Designing a minibinder against a bacterial DUF2283 protein

Our target was a bacterial protein containing a DUF2283 domain. The site lay across several strands and their neighbouring loops, where hydrophobic side chains sat among many acidic ones. All the structures and binding outcomes here were computed, with nothing measured at the bench.

Here is the target sequence: MRITYDTQADALYIQLREGKFVRNQEVAEGVILDIGEGDVLLGIEILEASTRLSPGDLARVEVLMPLEWVSTSS

And here is the 71-residue starting binder: NEEEAAEAAPVTPEEQKWVERAESMPIHELGAVAREMLAELSEKRTRRIVKNLSKPDKEYMKRLVDALLAQ

The binder met the target mainly through two regions. Around the start of its third helix, Pro26, Ile27 and His28 lay against the target's Phe21, Ile32, Glu45 and Tyr13. Its fifth helix ran from the target's Glu29, past Leu47, to Gln8 and Ala9. Each new design was made from the best so far, the incumbent, and compared with it.

The first design changed aspartate 57 to asparagine, and it seemed from the prediction to bind more strongly than the starting binder. Both versions of this fifth-helix residue hydrogen-bonded to the target's Asn24, while the binder's Arg63 gained a salt bridge to target Glu48. The amide plausibly kept a useful bond while removing negative charge near an acidic surface. This became the incumbent.

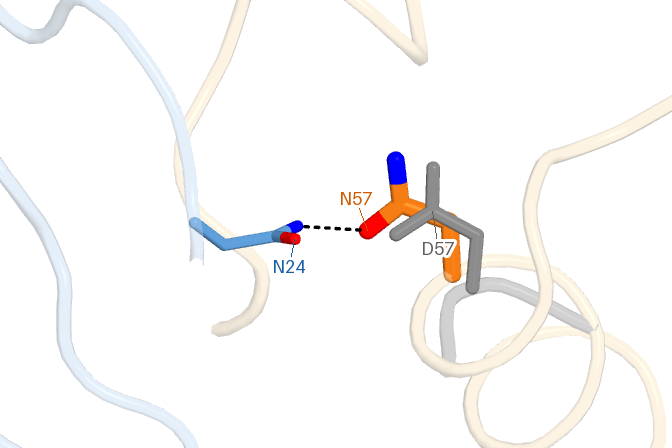
Aspartate 57 to asparagine, with the old side chain in gray, the new one in orange and the target's Asn24 in blue. Throughout, dashed lines are the polar contacts of just the one model drawn; a bond that most other predictions lack is treated as absent in the text.

The binder bearing lysine 17 to proline and leucine 64 to arginine was predicted to outperform the incumbent, and both mutations were carried forward. Position 17, in the second helix, made no lasting target contact either way. On the fifth helix, Arg64 kept leucine's contacts with target Gln8 and Ala9, adding a salt bridge to Asp6 and a hydrogen bond to Gln8. That glutamine also gained contact with the binder's Ala67 and lost its bond to Arg35. Arginine was the likelier contributor, though it was not tested alone.

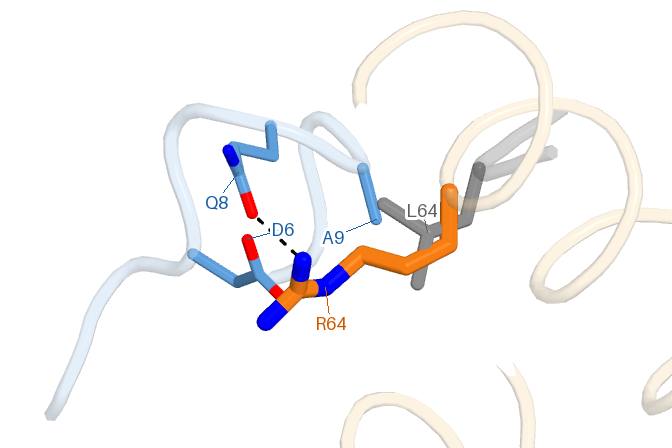
Leucine 64 to arginine, beside the target's Asp6, Gln8 and Ala9.

When isoleucine 27 to tyrosine and glutamate 59 to aspartate were introduced, predicted binding weakened sharply. Ile27 had nestled against target Ile32 and Glu45, bonding to the latter through the backbone, while Glu59, on the fifth helix, lay near the like-charged target Glu29. The variant could not be placed reliably, so crowding by the tyrosine ring remained a guess.

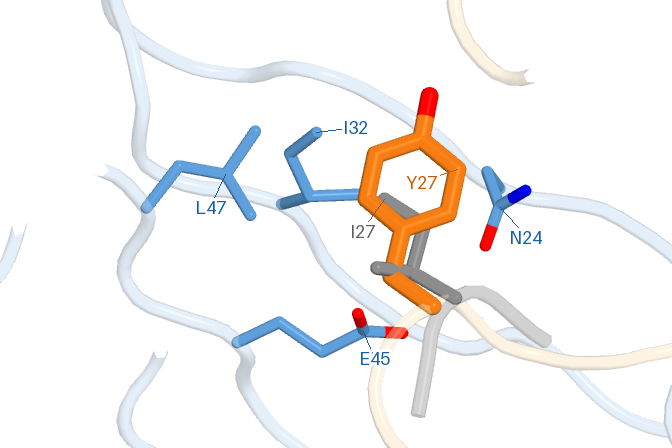
Isoleucine 27 to tyrosine, among the target's Asn24, Ile32, Glu45 and Leu47.

The design with glutamate 59 to arginine and arginine 64 to valine appeared, as modelled, to bind less strongly than the incumbent. Arg59 formed a salt bridge with target Glu26, but also approached the target's positive Arg52. Val64 touched only target Ala9, giving up Asp6 and Gln8. The binder's Lys55 lost target Glu26, and its Arg63 switched from Glu48 to Asp10. The losses apparently outweighed the gains.

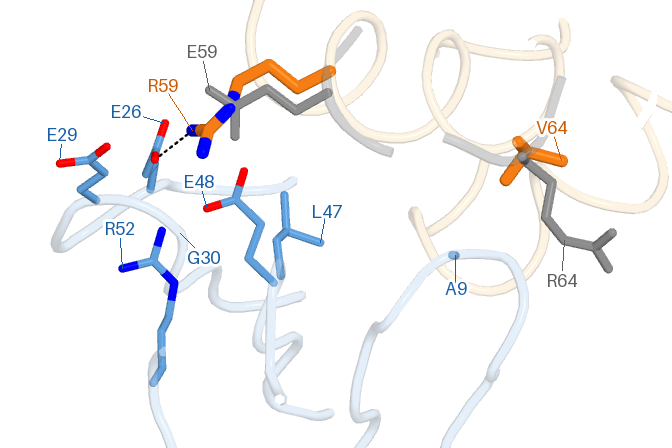
Glutamate 59 to arginine and arginine 64 to valine, with target residues including Ala9, Glu26, Glu29 and Arg52.

The binder carrying glutamate 59 to arginine alone was computed to perform like the incumbent, which stayed in place. Arg59 paired with target Glu26, Glu29 and Glu48, still close to Arg52. However, the binder's Lys55 lost Glu26 and its Arg63 lost Glu48, so the new arginine may largely have taken its neighbours' partners. This also pointed to valine as the liability in the previous design.

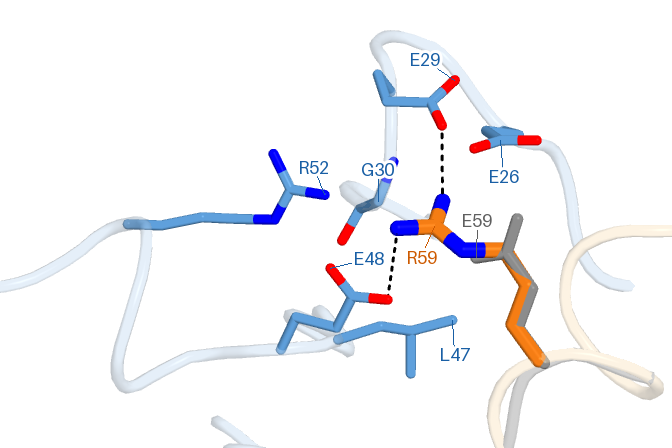
Glutamate 59 to arginine, near the target's Glu26, Glu29, Glu48 and Arg52.

With proline 56 to aspartate and arginine 63 to leucine introduced into the fifth helix, binding was expected to weaken greatly. Asp56 still rested on target Ile32, as proline had, but brought negative charge near Glu26. Leu63 only grazed target Ala9 and lacked arginine's bridge to Glu48, and the binder's Lys55 lost target Glu29. Both mutations made the binder more negative, probably a poor match for this site.

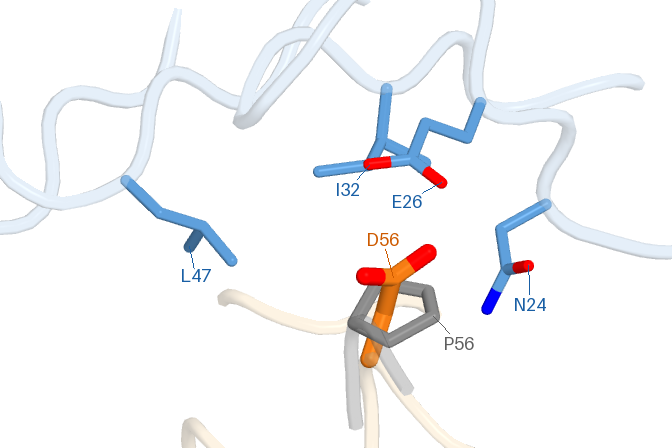
Proline 56 to aspartate, with the target's Asn24, Glu26, Ile32 and Leu47.

The lysine 55 to asparagine variant seemed to bind far less strongly than the incumbent in the prediction. From the fifth helix, lysine had bridged to target Glu26 and Glu29, whereas the shorter, neutral asparagine found no stable partner. The binder's Tyr60 also lost its packing against target Leu47. This lone mutation suggested that reach and positive charge mattered here.

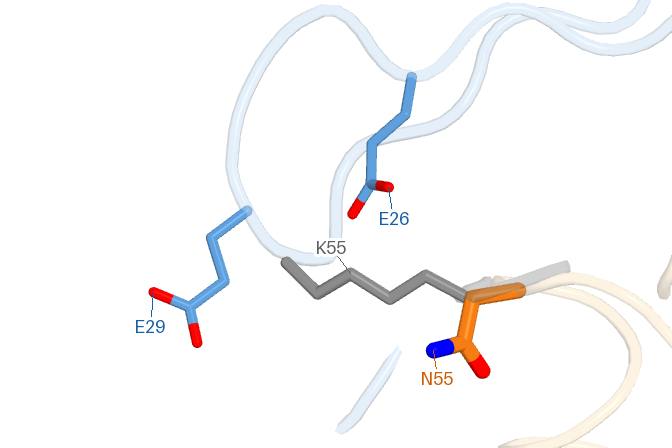
Lysine 55 to asparagine, opposite the target's Glu26 and Glu29.

The binder bearing isoleucine 27 to arginine fell far below the incumbent in predicted binding. No trustworthy arrangement of the complex emerged, leaving no new contacts to interpret. Taken with the tyrosine design, it hinted that the space by target Ile32 and Glu45 suited a compact hydrophobic side chain, even with acids close by.

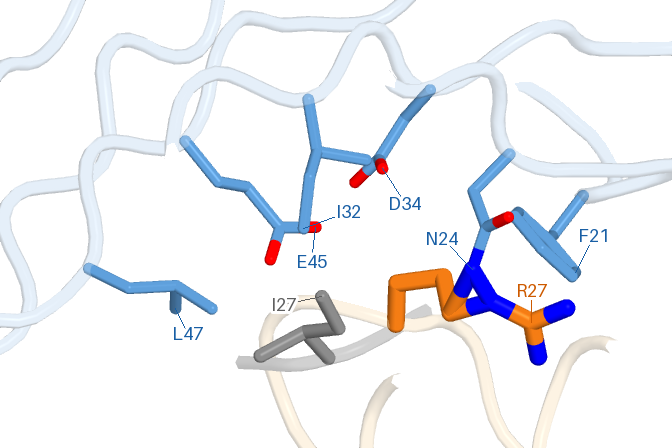
Isoleucine 27 to arginine, with target residues including Ile32, Asp34, Glu45 and Leu47.

When tyrosine 60 to asparagine was introduced, computed binding dropped steeply. This fifth-helix tyrosine had covered the target's Ala9, Ala11 and Leu47 and, in the incumbent, hydrogen-bonded to Asp6. Asparagine hardly reached that patch, and the binder's Arg64 lost its hold on target Gln8. The ring probably supplied hydrophobic packing that a small amide could not replace.

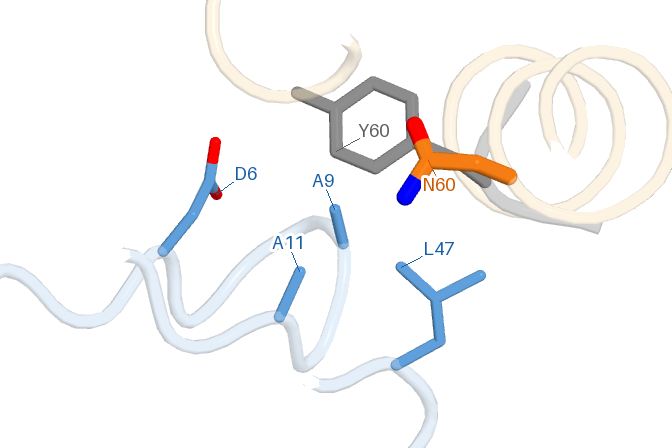
Tyrosine 60 to asparagine, by the target's Asp6, Ala9, Ala11 and Leu47.

Changing alanine 67 to leucine gave a design that looked weaker than the incumbent in modelled binding. Alanine, late in the fifth helix, had sat against target Gln8. Leucine, though larger, only brushed it, and the binder's Arg64 stopped packing there too. A small side chain may have let the helix settle against this target loop.

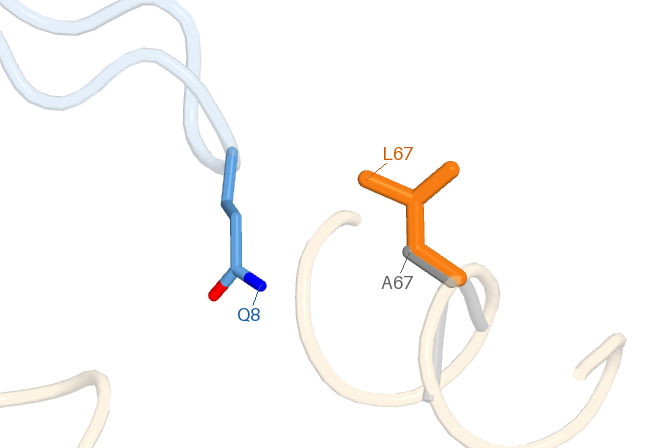
Alanine 67 to leucine near target Gln8, with the old binder laid onto the new pose.

The binder with serine 24 to alanine was predicted to perform about as well as the incumbent, and the mutation was not kept. Either residue, in the second helix, made only glancing contact with target Phe21, so the serine hydroxyl apparently added little.

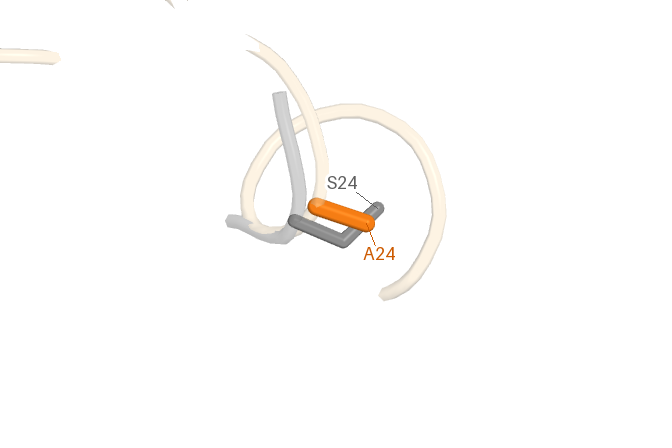
Serine 24 to alanine, with no target residue close enough to be drawn.

With glutamate 3 to leucine and arginine 63 to lysine introduced, binding was expected to stay about the same, and the incumbent remained. Position 3, in the first helix, had no persistent target contact before or after. Lys63 still lay against target Ala9 and Glu48, though without arginine's salt bridge, suggesting that this particular bridge was dispensable when a long, positive side chain remained.

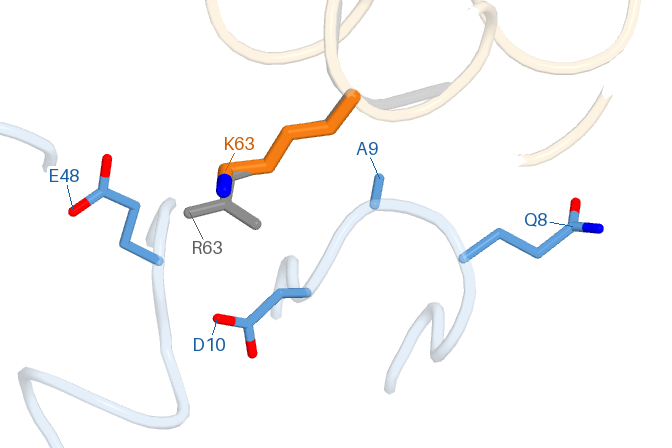
Arginine 63 to lysine, beside the target's Gln8, Ala9, Asp10 and Glu48.

The variant combining arginine 63 to tyrosine with alanine 67 to asparagine appeared, by computation, to bind less strongly than the incumbent. Tyr63 kept target Ala9 but lost Glu48, and Asn67 scarcely met Gln8. The binder's Lys55, Tyr60 and Arg64 also lost polar contacts. Lost charge at 63, added bulk at 67, or both could have been responsible.

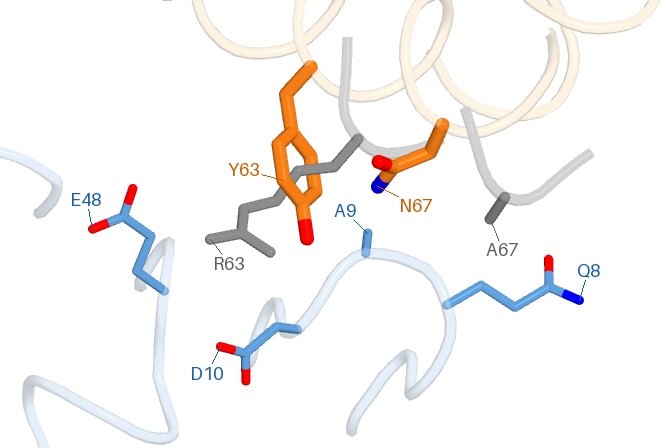
Arginine 63 to tyrosine and alanine 67 to asparagine, with the target's Gln8, Ala9, Asp10 and Glu48.

The binder bearing arginine 63 to tyrosine and arginine 64 to glutamine was predicted to trail the incumbent by a wide margin. The arginines had formed salt bridges with target Glu48 and Asp6, respectively. Removing both charges was a plausible cause, but the variant's position on the target was too uncertain to show what happened.

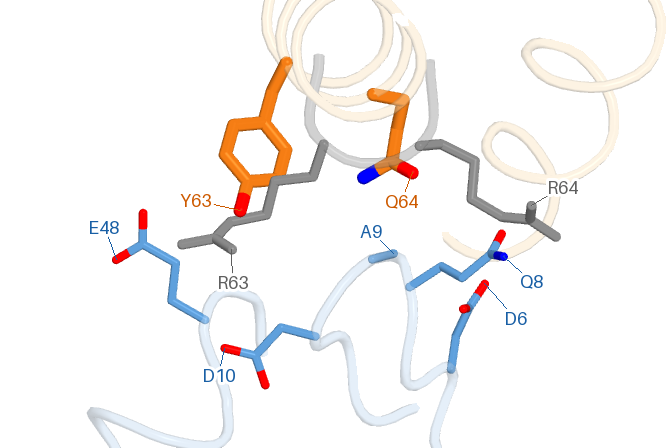
Arginine 63 to tyrosine and arginine 64 to glutamine, with target residues including Asp6, Gln8 and Glu48.

When arginine 63 to lysine and arginine 64 to tyrosine went in together, modelled binding weakened severely. Lys63 bridged to target Glu48, but Tyr64 kept only Ala9, losing Asp6 and Gln8. The binder shifted on the target, its Ile27 repacked, and its Lys55 parted from target Glu26 and Glu29. Since lysine at 63 had been tolerated earlier, suspicion fell mainly on the tyrosine.

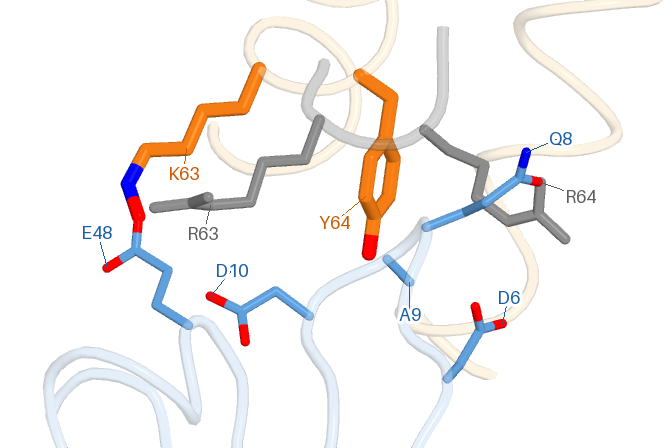
Arginine 63 to lysine and arginine 64 to tyrosine, with target residues including Asp6, Ala9 and Glu48.

The serine 24 to valine design seemed, in the prediction, to bind much less strongly than the incumbent. Serine had only skimmed target Phe21, and the variant gave no dependable complex, so contacts did not explain the result. Given that alanine was tolerated, valine's branched shape may have disturbed the binder's own helix.

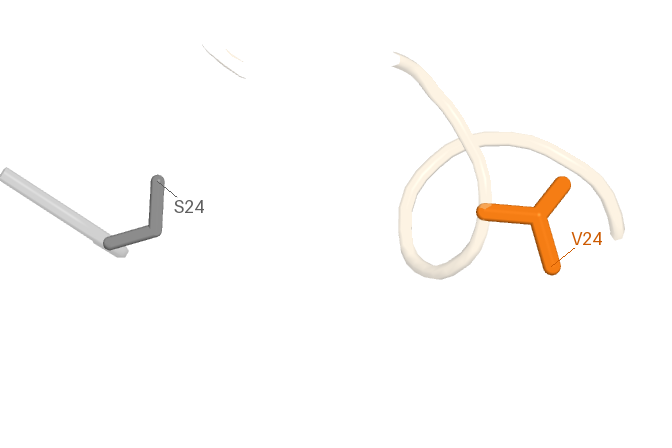
Serine 24 to valine, with the variant laid onto the earlier design's pose and no target residue near enough to draw.

The binder carrying proline 26 to asparagine and asparagine 57 to alanine greatly underperformed the incumbent in computed binding. Pro26, in a loop, had leaned on target Phe21, and Asn57 had hydrogen-bonded to target Asn24. The mutations removed a rigid ring and a bonding amide at once, and without a reliable placement neither could be singled out.

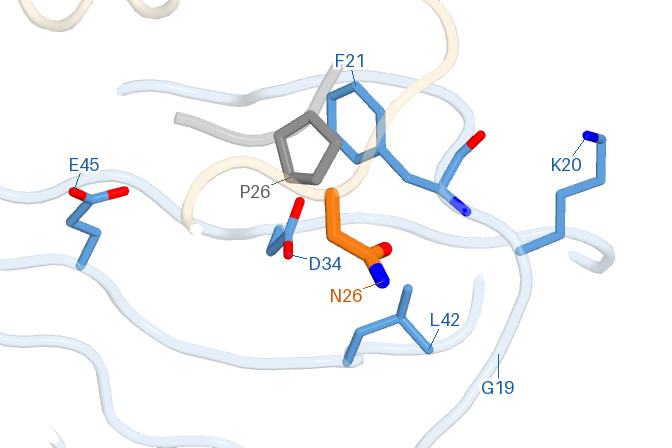
Proline 26 to asparagine, with target residues including Phe21, Asp34, Leu42 and Glu45.

With asparagine 1 to serine and arginine 64 to lysine introduced, binding was predicted to improve, and this design became the incumbent. Neither residue at the binder's amino terminus engaged the target steadily. Lys64 retained the salt bridge to target Asp6, the hydrogen bond to Gln8 and the packing against Gln8 and Ala9, though it no longer packed against Asp6. These contacts did not explain the gain, and neither mutation was tested alone.

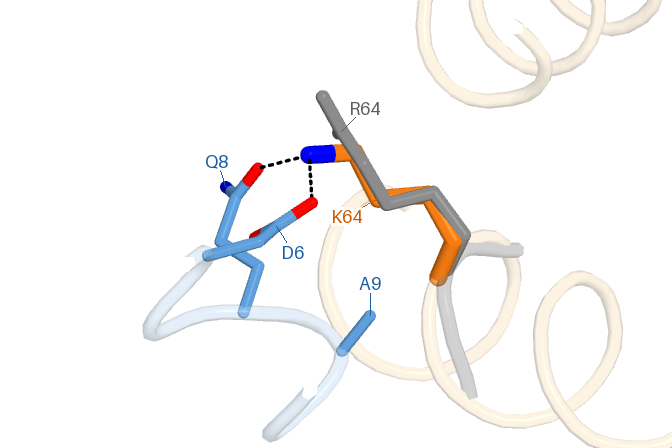
Arginine 64 to lysine, beside the target's Asp6, Gln8 and Ala9.

That design was the best overall, with predicted binding far better than the start and a confidently modelled interface. Relative to the start, it carried asparagine 1 to serine, lysine 17 to proline, aspartate 57 to asparagine and leucine 64 to lysine.

Here is its sequence: SEEEAAEAAPVTPEEQPWVERAESMPIHELGAVAREMLAELSEKRTRRIVKNLSKPNKEYMKRKVDALLAQ

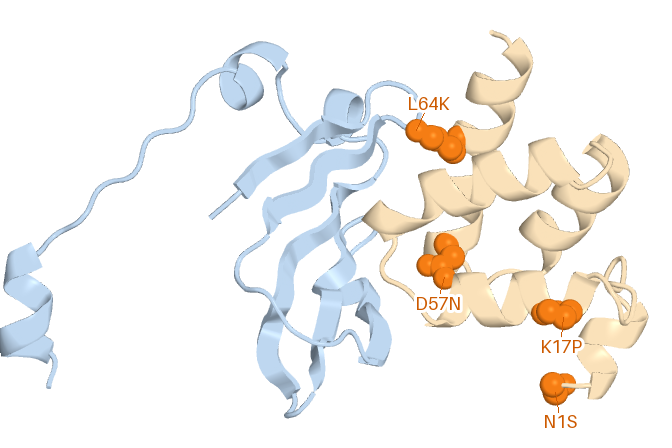
The whole final complex, with the target in pale blue, the binder in pale orange and side chains that differ from the start as orange spheres.

So what did this target want from a binder? The predictions favored close hydrophobic packing flanked by well-placed positive charge. The packing came from a compact Ile27 against target Ile32 and an aromatic Tyr60 across target Ala9, Ala11 and Leu47. The binder's Pro26, His28 and Pro56 also lined the interface, although their separate contributions were untested.

Around that packing, the predictions favored lysine at 55 for target Glu26 and Glu29, arginine or lysine at 63 near Glu48, and a long, positive side chain at 64 for Asp6 and Gln8, with lysine in the best design. They preferred neutral asparagine to aspartate at 57, and small residues at 24 and 67. They argued against bulkier residues at 27, losing the ring at 60, and stripping positive charge from the fifth helix. Yet extra charge at 59 brought no predicted gain, suggesting that a new salt bridge was worth little when it took a neighbour's partner.